The target was a recombinase-like domain-containing protein from Streptomyces, or possibly just one domain of it. Its binding site was largely helical, a patch of hydrophobic side chains mixed with charged residues and a few loop positions.

Target sequence: MTTDTWPYLDPHQSRHHEPTPYELKLARTLEEIFTRDGHDLADVVAGLNARQVHTPAGEPWTEETFRTEMHRLGA

The starting design was a 79-residue minibinder: SLAMLTLQITYVKFVYNGMSEEEKKKLYTEALVNYGGVSEDEAREIIEEAFDTGDYSAIKKKFPDYSEVIRLLEIFLRN

This is the structural model for those sequences.
Amino acid sequence: MTTDTWPYLDPHQSRHHEPTPYELKLARTLEEIFTRDGHDLADVVAGLNARQVHTPAGEPWTEETFRTEMHRLGA
Amino acid sequence: SLAMLTLQITYVKFVYNGMSEEEKKKLYTEALVNYGGVSEDEAREIIEEAFDTGDYSAIKKKFPDYSEVIRLLEIFLRN
């Protein structure tokens, strides 16, 4: 009795609203920051950097790069 | 997905700094519809009650099928 197949491994299914690993990590980290740290943009940026959750390019966040990225993900 | 809903809520909070409360309500409602699997009428009611009362326990009881979505709203909107 072997179950090696993941139930949701269908790479040709719709991509609508499916989070990437990056989006998943970002979303979970944001939830933690809002729960534990604070709600201002500065708190979010500091919280992401303190947890070593960096931009896709591997760089620390700034308020400007975070706004730009949220615009890209939300637009 | 709840991850995409989180990202959309965060987008509404920070991209349009200075946005009116009514504009935020509209965008949060749309996020619930688009990413939370909530009907338009129910999403509007959930968001209005969240802003008007802040009583997320009561909202969860009224909309038990959406309790995970409402918990996410509580985390991000309670402030």

The binder met the site mainly through its first helix, which ran from P19 of the target, past A27 and L30, to the region around F34, F66 and M70. Its fifth helix added I75 and F76, beside the target's E31 and F34.

All structures and binding changes here were computed, not measured in the lab. A script chose the mutations, making each mutant from the best design so far.

## Mutant 1: A3T and F76Y

A3T and F76Y in the binder, compared with the starting design, produced much looser predicted binding. In the first helix, threonine kept alanine's contacts with the target's P19 and L24 and added A27. In the fifth, tyrosine held on to target F34 but lost L30 and E31, and the whole binder shifted. The extra bulk or the new hydroxyl groups may have fitted poorly, though neither mutation was tested alone.

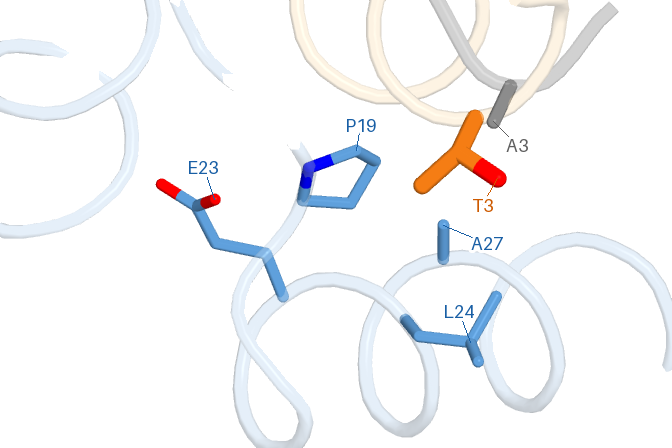
A3T near target P19, E23, L24 and A27, with the old binder laid onto the new pose, the old side chain gray, the new one orange and target residues blue. These views use one predicted model apiece and draw its polar contacts as dashes; the description keeps to bonds found in a majority of the models.

## Mutant 2: V15E

The V15E variant was predicted to bind the target more tightly than the starting design. This first-helix valine had rested against the target's M70 and H71, whereas glutamate only grazed R67 and H71. Next door, the binder's F14 gained a contact with target F66. A negative charge near the positive R67 plausibly helped, although no salt bridge appeared in this model. V15E was carried forward.

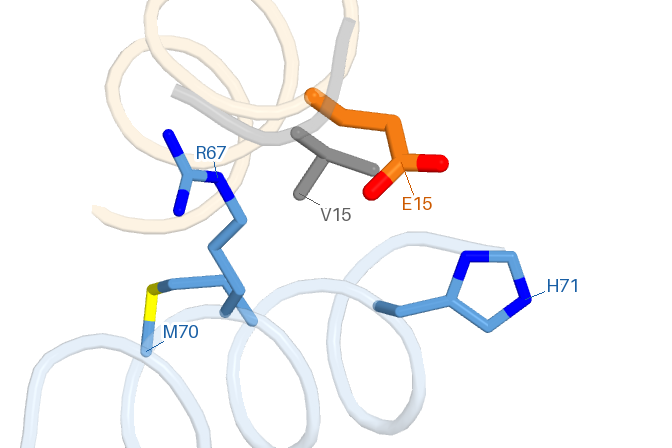
V15E beside target R67, M70 and H71.

## Mutant 3: Q8M and E15D

With the best design so far as the baseline, Q8M and E15D lowered predicted affinity. The binder's Q8 had been hydrogen bonding to the backbone of target G74. Methionine still touched G74, but had no side-chain amide to make that bond. Aspartate, a carbon shorter than glutamate, made no lasting contact with the target. Either loss on the first helix could have mattered.

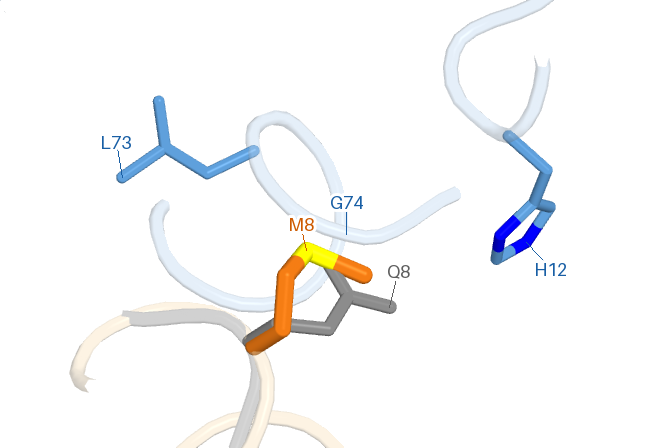
Q8M with target H12, L73 and G74.

## Mutant 4: Y11W and K13S

Relative to the best design so far, Y11W with K13S was expected to bind much worse. In the first helix, Y11 had lain across the target's M70, H71, G74 and A75, and tryptophan missed A75 despite its size. Serine lost the contact that the long lysine side chain had made with target F34. Both changes reduced coverage of the site, but their effects could not be separated.

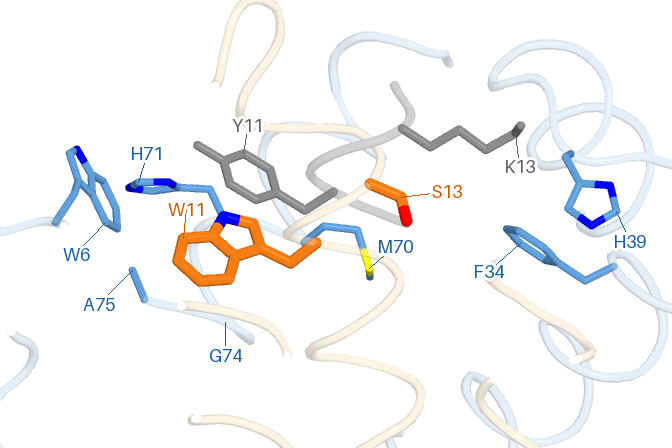
Y11W and K13S among target residues including F34, M70, H71, G74 and A75.

## Mutant 5: F14V

Following F14V, the modelled complex was far less stable. The binder's phenylalanine had reached from the first helix into a pocket formed by target F34, D40, L41, V44 and F66. Of these, valine touched only F66. A backbone hydrogen bond to target R67 appeared but did not compensate, suggesting that this mostly hydrophobic pocket needed a large side chain to fill it.

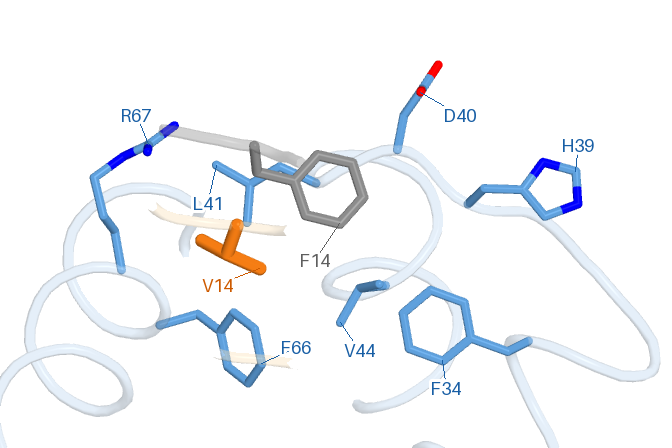
F14V with target residues including F34, D40, L41, V44, F66 and R67.

## Mutant 6: A3R and F14I

The A3R and F14I changes seemed to hurt predicted binding badly. The binder could no longer be placed reliably, so its new contacts were unknown. Arginine may have been too large for alanine's spot beside target P19 and L24, and isoleucine, like valine, may have been too small to replace the ring of the binder's F14.

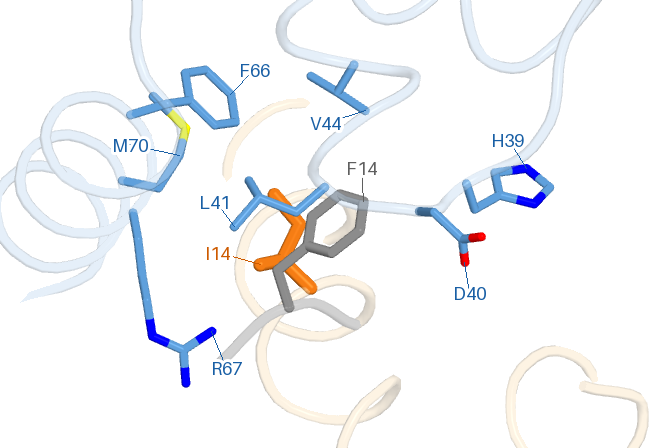
F14I with target residues including D40, L41, V44 and F66.

## Mutant 7: L7N and N34G

Compared with the best design so far, L7N and N34G produced much looser predicted binding. The binder's L7 had nestled against target E23, L26 and A27, while N34, in its second helix, had only brushed target H17. No trustworthy arrangement emerged for the mutant. Burying a polar asparagine could have been costly, and glycine could have weakened the second helix.

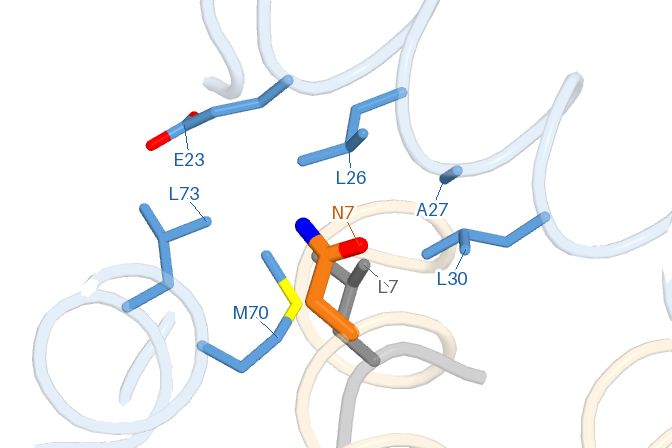
L7N with target E23, L26, A27, L30, M70 and L73.

## Mutant 8: Y11L

The Y11L variant was predicted to bind far less tightly than the best design so far. Leucine kept tyrosine's contact with target M70 but gave up H71, G74 and A75. Hydrophobicity alone was apparently not enough here: the flat tyrosine ring seemed better shaped to cover the end of the target's last helix.

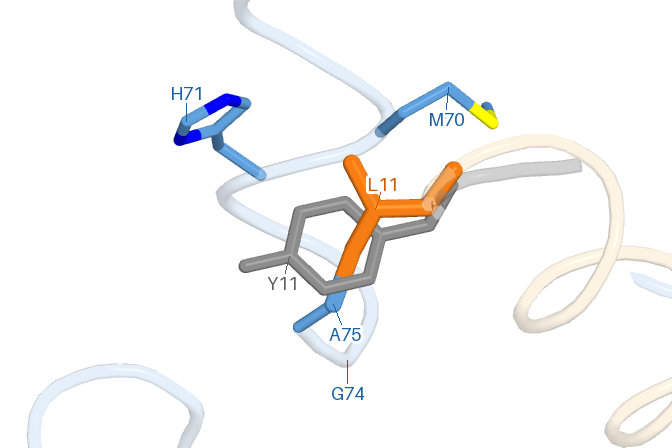
Y11L beside target M70, H71, G74 and A75.

## Mutant 9: L7F

Against the best design so far, L7F lowered computed affinity. Phenylalanine retained leucine's contacts with target E23, L26 and A27 and also reached L30, M70 and L73, while the binder's E15 gained a salt bridge to target R67. However, binder M4 lost target P19, and binder T10 lost target L30. The larger ring may have won its contacts at its neighbors' expense.

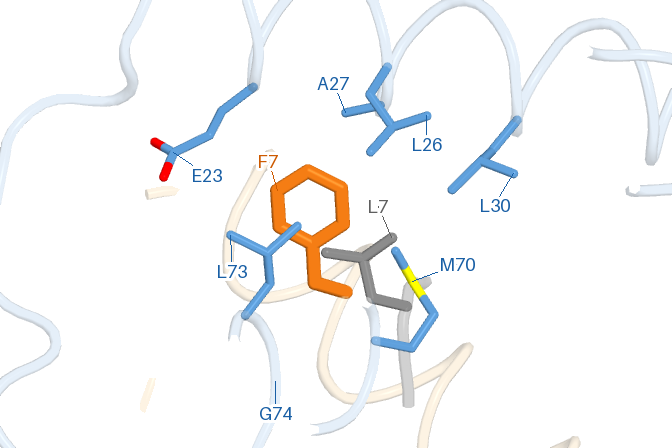
L7F among target residues including E23, L26, A27, L30, M70 and L73.

## Mutant 10: S1I

Relative to the best design so far, S1I was expected to bind much worse. Serine, just ahead of the binder's first helix, had sat against target P19, which isoleucine hardly reached. That small difference did not explain so large a drop. Serine often caps the start of a helix, so losing that role was one possibility.

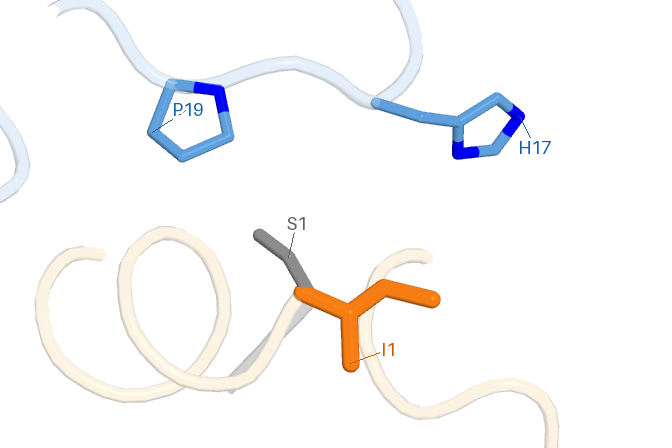
S1I near target H17 and P19.

## Mutant 11: M4L and T6I

Following M4L and T6I, the modelled complex was more stable. Early in the first helix, leucine kept methionine's contact with target P19 and traded E23 for H17. Isoleucine kept threonine's contact with target A27 and added L30, a plausible benefit of presenting hydrocarbon rather than a hydroxyl to a nonpolar surface. Contacts from the binder's fifth helix also rearranged. Neither mutation could be credited alone, and both were carried forward.

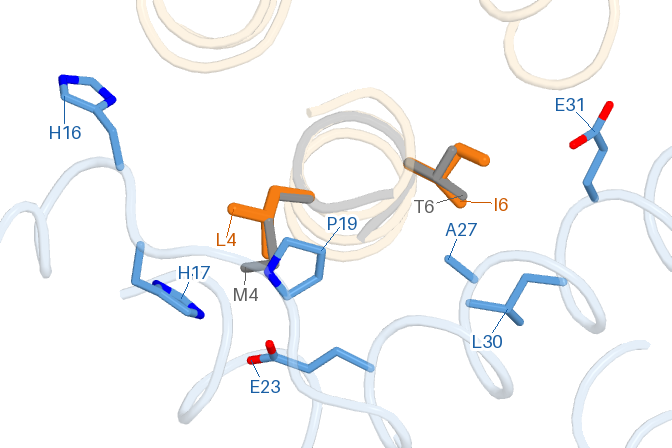
M4L and T6I with target residues including H17, P19, E23, A27 and L30.

## Mutant 12: L4M and T10W

The L4M and T10W changes appeared to do great harm to predicted binding. The binder's T10 had been tucked against target L30, F66 and M70, and its L4 against H17 and P19, but the mutant's position was too uncertain to read contacts from. Since earlier designs had accommodated methionine at position 4, crowding by tryptophan was the likelier, though unproven, cause.

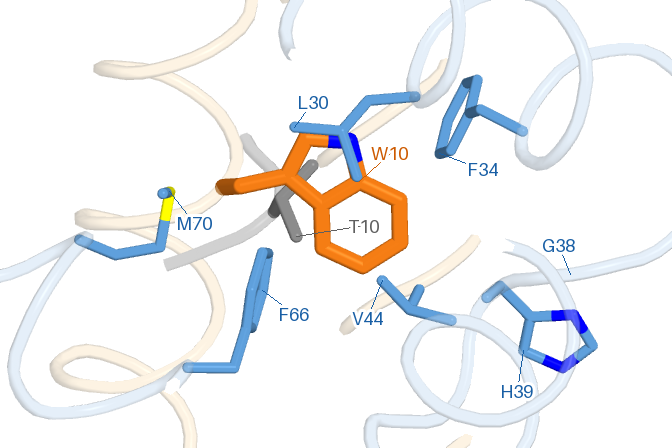
T10W with target residues including L30, F34, F66 and M70.

## Mutant 13: T10V and M19E

T10V and M19E, compared with the best design so far, produced tighter predicted binding. Valine resembles threonine with a methyl in place of the hydroxyl, and it kept target L30, F66 and M70 while adding F34. A small nonpolar residue probably suited that greasy cluster. Binder position 19, in a loop, had no consistent target contact before or after, though an indirect effect remained possible. The binder's E15 also formed a salt bridge with target R67. Both mutations were kept.

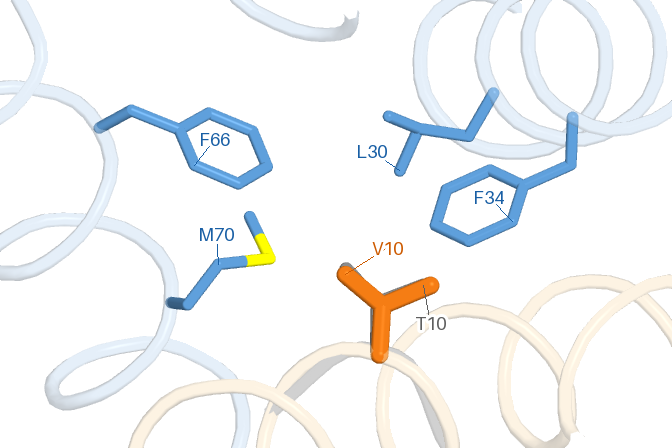
T10V among target L30, F34, F66 and M70.

## Mutant 14: L4I and Y11L

The variant with L4I and Y11L was predicted to bind much less tightly than the new best design. Isoleucine stayed on target P19 but exchanged H17 for H16. Leucine at position 11 lost target G74 and A75, and the binder's Q8 lost its hydrogen bond to G74. This echoed Y11L alone, leaving the effect of L4I unclear.

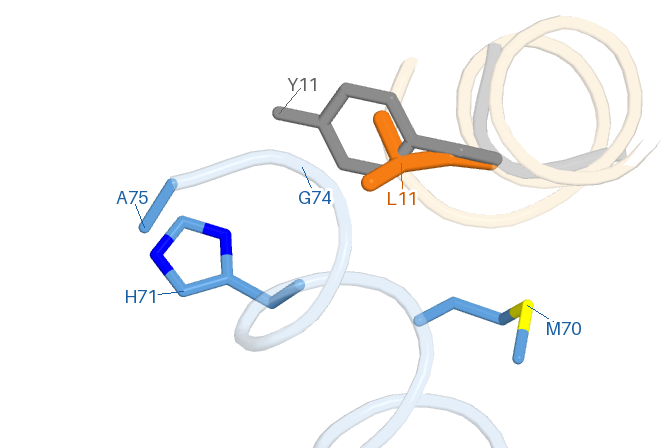
Y11L with target M70, H71, G74 and A75.

## Mutant 15: L7H and I75Y

With the best design so far as the baseline, L7H and I75Y sharply lowered predicted affinity. The binder's L7 had contacted target E23, L26 and A27, and its fifth-helix I75 had leaned on E31 and F34. The mutant had no dependable placement. Histidine may have been too polar, as suspected for asparagine, or tyrosine too bulky.

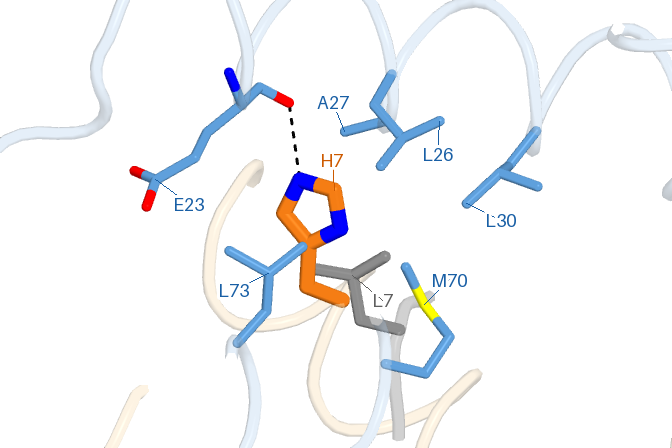
L7H with target E23, L26, A27, L30, M70 and L73.

## Mutant 16: V33T and G37L

Relative to the best design so far, V33T with G37L was expected to bind worse. Neither V33, in the binder's second helix, nor G37, in the following loop, had regularly touched the target. Afterward, threonine just skimmed target Q13 and leucine stayed clear. Yet the binder shifted, and its K13 and F14 both lost target F34. Replacing a flexible loop glycine or a helical valine may have altered how the scaffold held the interface.

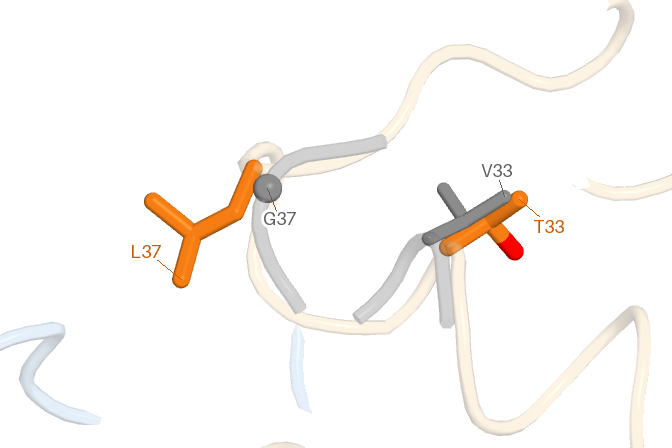
V33T and G37L, with the old binder laid onto the new pose and no target residue close enough to draw.

## Mutant 17: L7F and Q8M

Following L7F and Q8M, the modelled complex was far less stable. Phenylalanine again extended to target L30, M70 and L73, and again its neighbors gave ground: binder A3, L4 and V10 lost target L24, P19 and L30, respectively. Methionine replaced the hydrogen bond to target G74 with a faint contact. Crowding and the missing bond may have compounded each other.

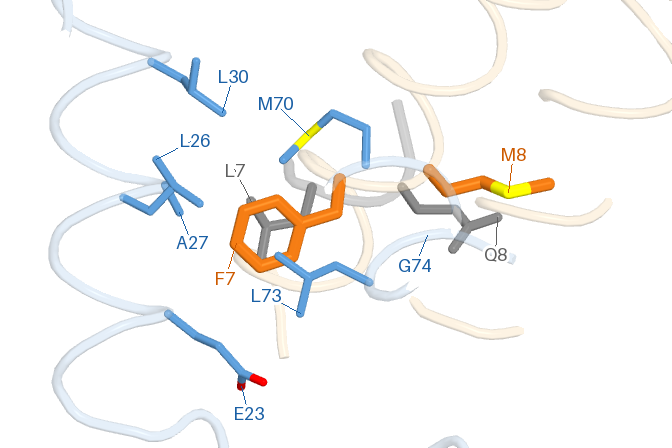
L7F and Q8M with target E23, L26, A27, L30, M70, L73 and G74.

## Mutant 18: I6V

The I6V change seemed to do essentially nothing to predicted binding. By this stage the binder's I6 contacted only target A27, and the smaller valine did the same, so the extra carbon appeared dispensable. The best design so far was retained, with isoleucine.

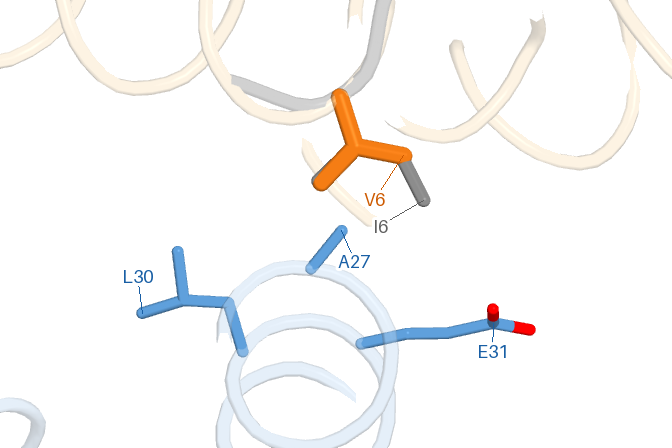
I6V near target A27, L30 and E31.

## The best design and what the target favored

Mutant 13 was the best design overall, carrying M4L, T6I, T10V, V15E and M19E. It was predicted to bind far better than the starting design, and its interface was modelled with confidence.

Final sequence: SLALLILQIVYVKFEYNGESEEEKKKLYTEALVNYGGVSEDEAREIIEEAFDTGDYSAIKKKFPDYSEVIRLLEIFLRN

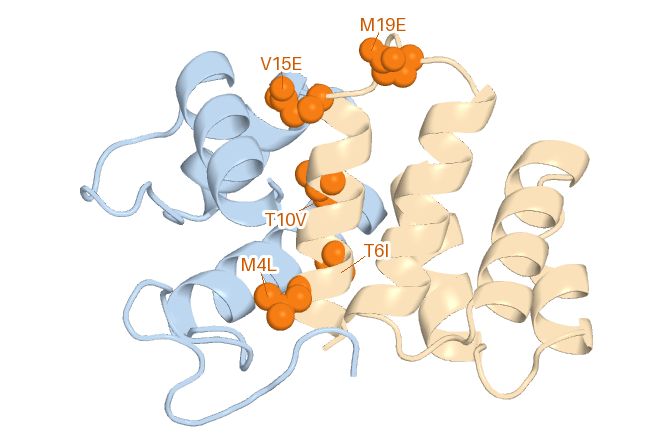
The whole final complex, with the target pale blue, the binder pale orange and side chains that differ from the start as orange spheres.

The predictions favored a first helix with a closely fitted hydrophobic face. On the binder, that meant phenylalanine at 14 for the pocket around target L41 and V44, tyrosine at 11 across target M70, H71, G74 and A75, and leucine at 7 against target L26 and A27. Leucine at binder position 4, isoleucine or valine at 6 and valine at 10 also suited the site, although the gains at these positions came from paired mutations. From the fifth helix, I75 and F76 covered target E31 and F34.

Around this core, the favored design kept serine at position 1 and a glutamine at 8 that hydrogen bonded to the backbone of target G74. Its E15 and R71 formed salt bridges with target R67 and E31, respectively.

The predictions argued most directly against shrinking binder residues 11 or 14, enlarging 7 to phenylalanine, or putting isoleucine at 1. Paired mutations also cautioned against polar residues at 7, extra bulk at 3 or 10, methionine at 8, tyrosine at 75 or 76, and disturbing the scaffold around 33 and 37. In these models, a side chain that fitted alongside its neighbors was worth more than one that simply touched more of the target.